Target, a GTP-binding protein from Eubacteriales: MAKKGITVGLNINNKSEDFNELMIELENLCSACDIDVVGSITQNAKQVNRAFYIGTGKVEEILNLIKKENIEIVIFYNELSTSQLKNLEEKLNCEIIDRTALILDIFAQRAKN

Starting design, a 91-residue minibinder: DEIEELERELDEAYRENERLGRFYSERFRRLRENLEWFMEYIFRLIRRIRRFERRNRRNDIFYEDEIRLARRLVRFLRAEFREVREEAREQ

This is the structural model for those sequences.
């Protein structure tokens, strides 16, 4: 059963040429892990938010989307600190993973099959 | 430097995976294919890191993120090969 998910990424310093390619790669990884990506949320910023990595306005946008679309998993392109992950899980009440976890899940699925 | 070390570790993993391929076992065939996919992904990461360097983008937060990811994946890869050696010994 495919989980319904969204991808999230912060584009530090507006490097859009590479950032778009990176977000497309993330969606391809999600597909390989049986995640049905129904949306992609990006933010341009000069610096990261200490509590949530992304800005609080973007956190609210994601929360509304989770409720509206019954999102089961949120996949971050960027590496989150332990505290940022915890804060986001509490605020969004949703499974949150990053690229490392996603790639390892793909490997684990392929090894068992 | 860090990138050269990652490249050397990935090269060793490729060589070890090729040694697995010489002695066919259905049990190891799927594992070898999965390891190959994993190593190819790491190779693409390292290539992206080198592109950042050529474009003088080492101060980009993505540059450090990619290096940290590659390091984690290589560490995982080395742990998997240790597990494969133990499993092969039991055959």

The site centred on a helical, hydrophobic patch of target residues L29, I103, L104, I106 and F107, bordered by R110. Beside it lay a second nonpolar area, target I12, F19, L22 and Y77, near the charged target residues D18, E25, E79 and R99. The binder approached with helices 2 and 3 and the loop between them. All structures and binding outcomes were computed, and none was measured experimentally.

Each step mutated the parent, meaning the best design up to that point. Residues belong to the binder unless assigned to the target.

## Step 1: L73V+E80H

With L73V+E80H, the design ranked below the parent in predicted binding. In helix 3, L73 had rested against target I103, and E80 against target F107. The variant could not be placed reliably on the target. Valine may have been too short to reach the patch, but its effect could not be separated from that of the histidine.

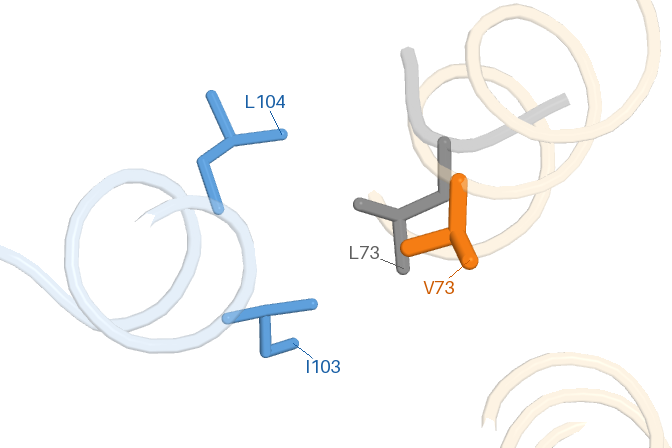
L73V near target I103 and L104, with the old side chain gray, the new one orange and target residues blue. Dashes in these pictures mark polar contacts in a single prediction; the text goes by what most predictions agree on, which may be fewer bonds.

## Step 2: D65E

The computed effect of D65E on binding was about neutral, and the parent was kept. D65, in helix 3, had sat near the like-charged target E79. The longer glutamate hydrogen-bonded to target Y53 and lay against target N78 and E79, but these contacts brought no clear advantage.

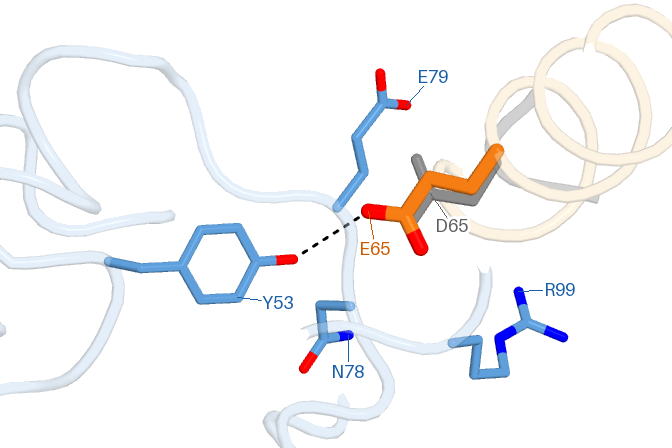
D65E with target Y53, N78, E79 and R99.

## Step 3: L35P+R68Q

Carrying L35P+R68Q, the binder was predicted to attach far less firmly. L35 had contacted target F107, and R68 had formed a salt bridge with target E79. No dependable bound model emerged. Proline probably distorted helix 2, while glutamine removed the bridging charge in helix 3; either could have contributed.

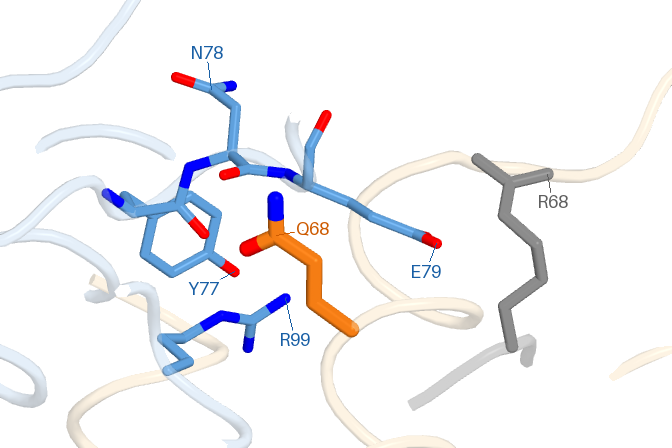
R68Q, with the variant overlaid on the parent's pose, near target Y77, N78, E79 and R99.

## Step 4: F52W

With F52W present, the binder's modelled hold tightened, and this variant became the parent. F52, in helix 2, had made no consistent target contact. The larger tryptophan ring reached target N14 and L22, suggesting that it covered surface beyond the reach of phenylalanine.

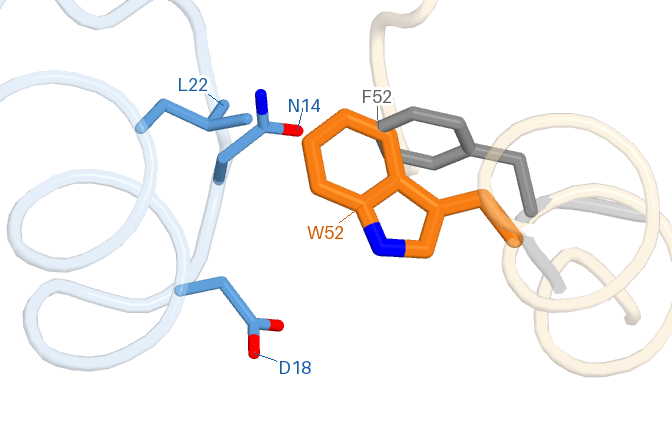
F52W with target N14, D18 and L22.

## Step 5: F38M+Y41F

With F38M+Y41F, the design ranked far above the parent in predicted binding, and both helix 2 mutations were carried forward. F38 had covered target I103, L104 and F107, whereas M38 lay along target F107, R110 and A111. Losing the hydroxyl at position 41 removed a hydrogen bond to target E25, but F41 kept target L29 and I103 and added target F107.

W37 and I42 also gained contact with target F107, and L73 with target L104. Meanwhile L35 and E80 left target F107, and E66 lost its hydrogen bond to target Y77. A flexible methionine and a less polar ring may together have allowed a closer fit around target F107, though neither was tested alone.

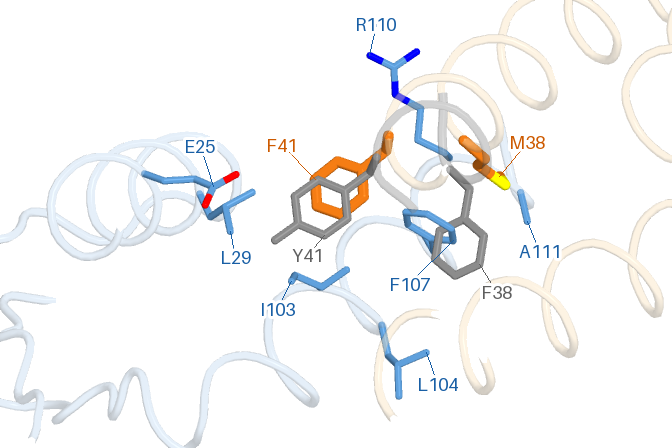
F38M+Y41F with target E25, L29, I103, L104, F107, R110 and A111.

## Step 6: D65E+I67V

The predicted effect of D65E+I67V was roughly neutral, and neither helix 3 mutation was retained. E65 touched target E79 but preserved the pairing of like charges. Position 67 had no persistent target contact with either side chain. F62 picked up target I12, without evident benefit overall.

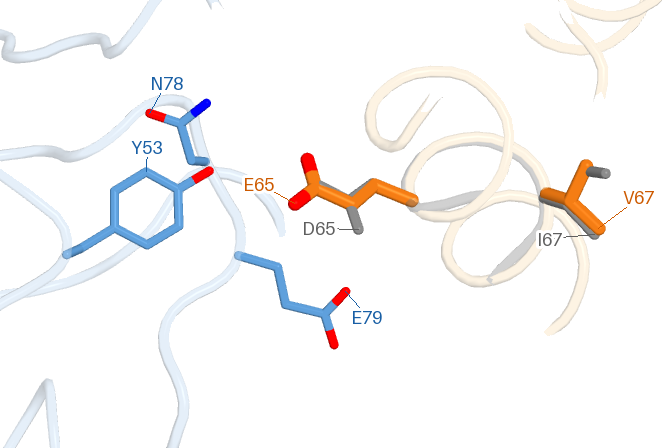
D65E+I67V with target Y53, N78 and E79.

## Step 7: R30N+N34E

Carrying R30N+N34E, the binder was expected to attach less firmly. In helix 2, position 30 only grazed target N113 before and after. N34 had hydrogen-bonded to both the backbone and the side chain of target R110, and E34 exchanged those bonds for a salt bridge. The hydrogen bonds may have been worth more than the charge pair, although a cost from R30N was not excluded.

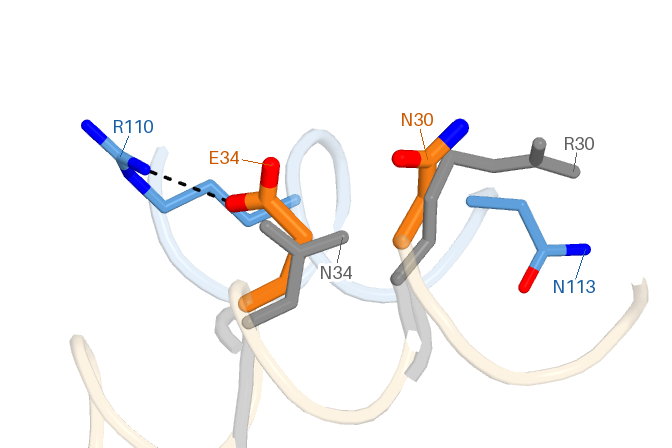
R30N+N34E with target R110 and N113.

## Step 8: S25P+L77V

With S25P+L77V present, the computed hold tightened, and the pair entered the parent. Loop position 25 had no stable target contact in either form, and V77, in helix 3, gained only a glancing one with target F107. Elsewhere, R30 settled against target N113 and F62 against target I12 and L22, while I61 left target I12. The benefit may have been indirect, through a stiffer loop or altered helix packing, and could not be assigned to either mutation.

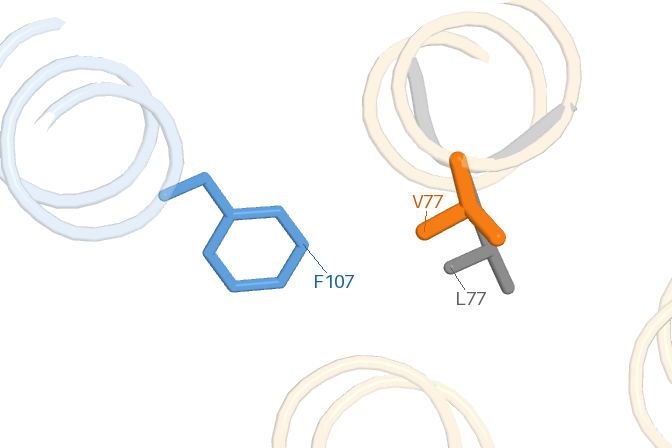
L77V with target F107.

## Step 9: F62D

With F62D, the design ranked far below the parent in predicted binding. F62, in helix 3, had nestled among target I12, F19, L22 and Y77, whereas aspartate scarcely reached target I12. The binder shifted, drawing M38 away from target R110 and A111 and F41 from target F107, though N34, L35 and W37 gained contacts. A small, charged side chain seemed ill suited to this nonpolar area.

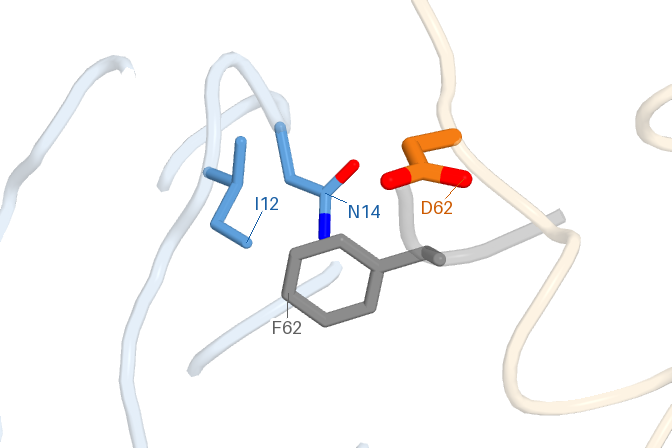
F62D, with the parent overlaid on the new pose, near target I12 and N14.

## Step 10: D11N+A70V

The modelled effect of D11N+A70V on binding was about neutral, leaving the parent unchanged. Neither position 11 in helix 1 nor position 70 in helix 3 steadily engaged the target before or after, which probably explained the tolerance.

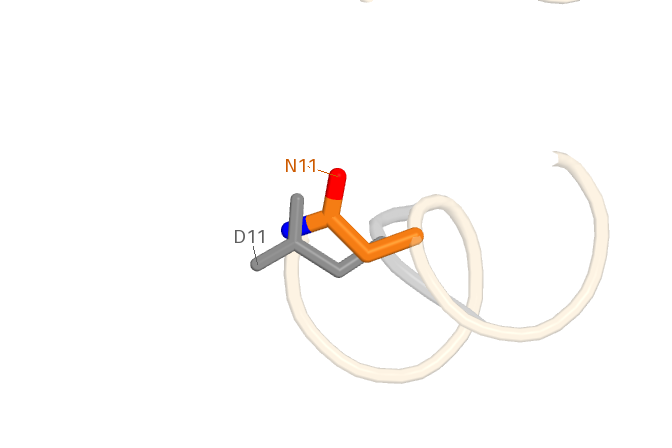
D11N, with no target residue near enough to be drawn.

## Step 11: V74I

Carrying V74I, the binder was predicted to attach about as firmly as the parent, which was kept. The extra methylene group in helix 3 created no lasting target contact at a position that had none before.

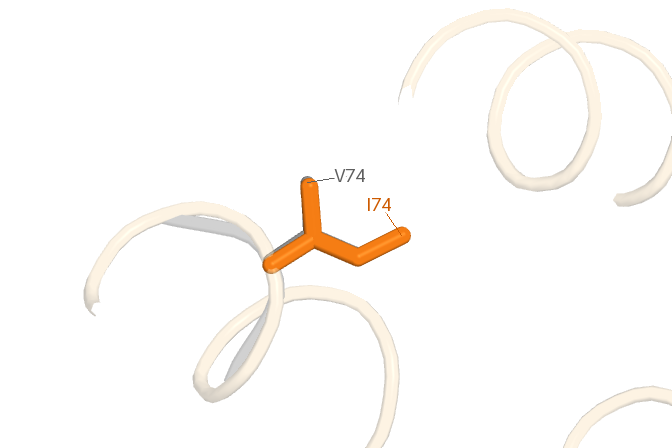
V74I, with no target residue within drawing range.

## Step 12: R47D+E66D

With R47D+E66D present, the predicted hold loosened greatly. Position 47, in helix 2, made no regular target contact with either charge. D66, in helix 3, kept the salt bridge to target R99 and added a hydrogen bond to target Y77. However, the binder moved: M38 traded target R110 and A111 for target I103, and N34 and L35 met target F107 as F41 left it. The shorter acid may have pulled the binder out of register, or the charge reversal may have disturbed helix 2.

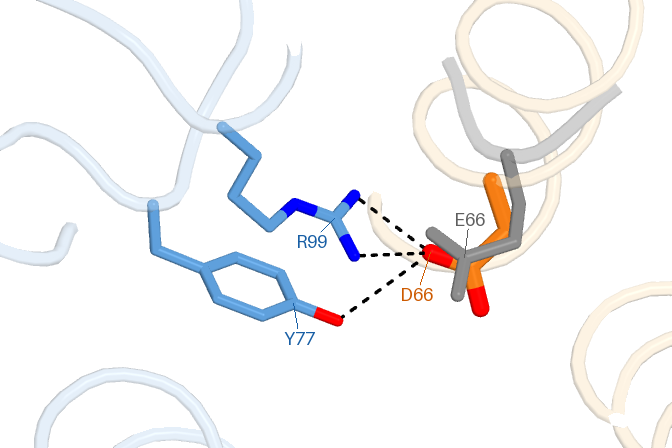
E66D with target Y77 and R99.

## Step 13: W52L+E66F

With W52L+E66F, the design ranked far below the parent in computed binding. W52 by then only brushed target L22, and leucine made no steady contact. F66 reached target L22 but gave up the salt bridge to target R99. R55 also lost its bridge to target D18, and I61 replaced F62 against target I12. The lost charge pairs were a plausible cause, but the two mutations were not separated.

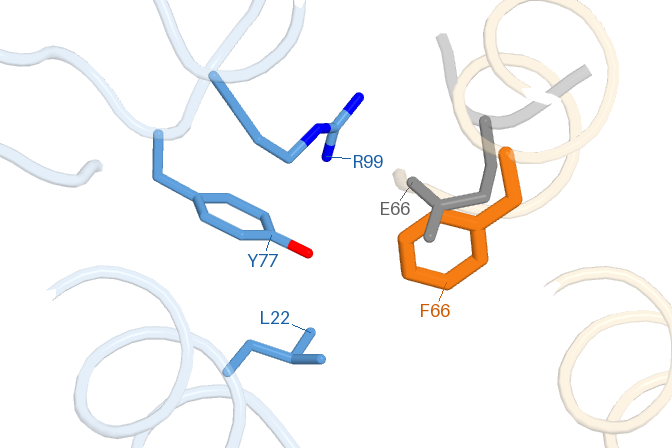
E66F with target L22, Y77 and R99.

## Step 14: L73N

The predicted effect of L73N on binding was strongly detrimental. L73 had sat against target I103, L104 and F107, and the variant yielded no trustworthy bound arrangement. Asparagine is close to leucine in size, but its amide would probably lack hydrogen-bond partners in this hydrophobic patch.

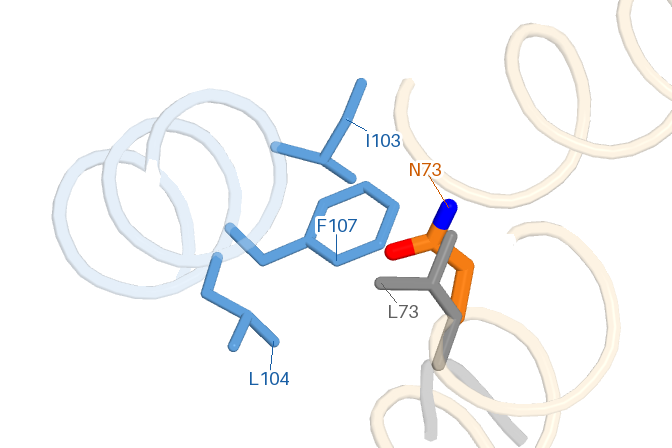
L73N with target I103, L104 and F107.

## Step 15: E66R+F76D

Carrying E66R+F76D, the binder was expected to attach far less firmly. In helix 3, E66 had paired with target R99, and F76 had covered target F107, A108 and A111. The variant's position on the target was uncertain. Repulsion between arginines and the replacement of an aromatic ring by an acid on nonpolar surface were both possible causes.

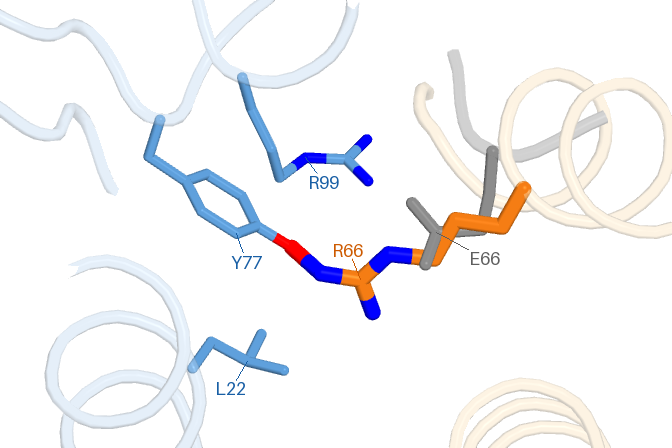
E66R with target L22, Y77 and R99.

## Step 16: L31M

With L31M present, the modelled hold stayed about the same, and the mutation was not adopted. Both leucine and methionine merely skimmed target A111 from helix 2, consistent with a peripheral position.

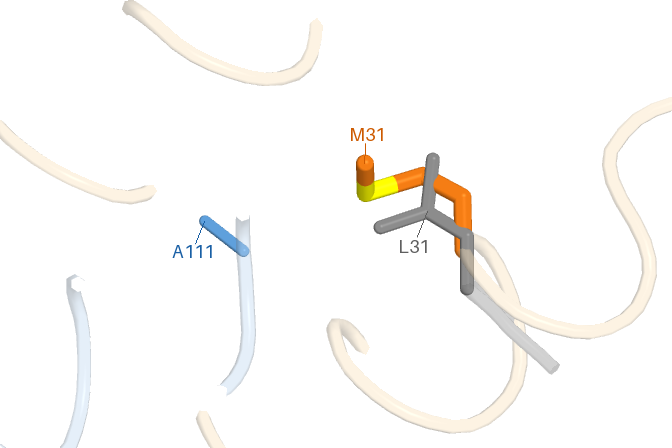
L31M with target A111.

## Step 17: D65R

With D65R, the design ranked far below the parent in predicted binding. Arginine removed the like-charge pairing with target E79 and hydrogen-bonded to the backbone and side chain of target Y77, but came close to the positive target R99. R57 lost its hydrogen bond to target N14, F62 left target I12, and L69 left target T100. The new repulsion and these losses apparently outweighed the added bonds.

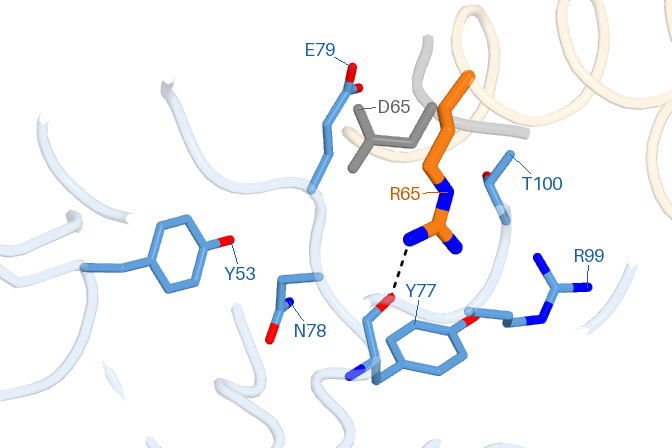
D65R with target Y53, Y77, N78, E79, R99 and T100.

## Final design

The best design was the parent from step 8, carrying S25P+F38M+Y41F+F52W+L77V. It ranked far above the start in predicted binding, and its interface was modelled with confidence.

Final sequence: DEIEELERELDEAYRENERLGRFYPERFRRLRENLEWMMEFIFRLIRRIRRWERRNRRNDIFYEDEIRLARRLVRFVRAEFREVREEAREQ

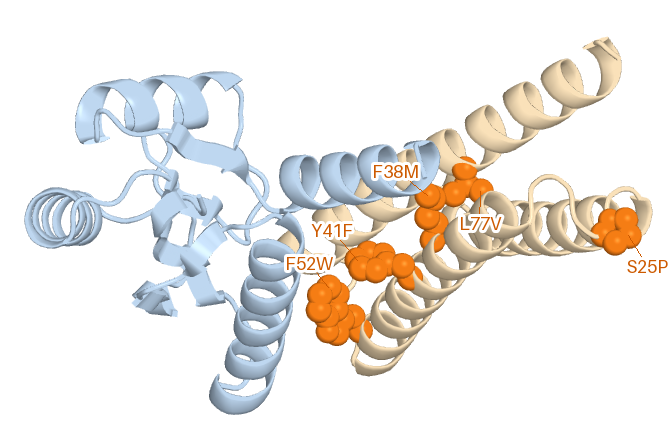
The whole final complex, with the target pale blue, the binder pale orange and side chains that differ from the start as orange spheres.

## What the target wants from a binder

The predictions favored a hydrophobic face enclosing target F107 and its neighbours, built from W37, M38, F41 and I42 in helix 2 and L69, L73 and F76 in helix 3. Methionine at 38 with phenylalanine at 41 was preferred as a pair. Single mutations supported leucine at 73, an aromatic ring at 62 for the area around target F19, and tryptophan at 52, although its contact later faded. P25 with V77 also helped, despite little direct contact.

Around this core, the predictions favored keeping N34 hydrogen-bonded to target R110 and E66 paired with target R99, though both were changed only alongside other positions. Salt bridges from R48, R55 and R68 to target E25, D18 and E79, respectively, remained but were not tested individually. Position 65 accepted either acid, and conservative changes with little or no target contact mostly made no difference. The clearest things to avoid were aspartate at 62, asparagine at 73 and arginine at 65; paired mutations also argued against proline within helix 2 and an acid at 76.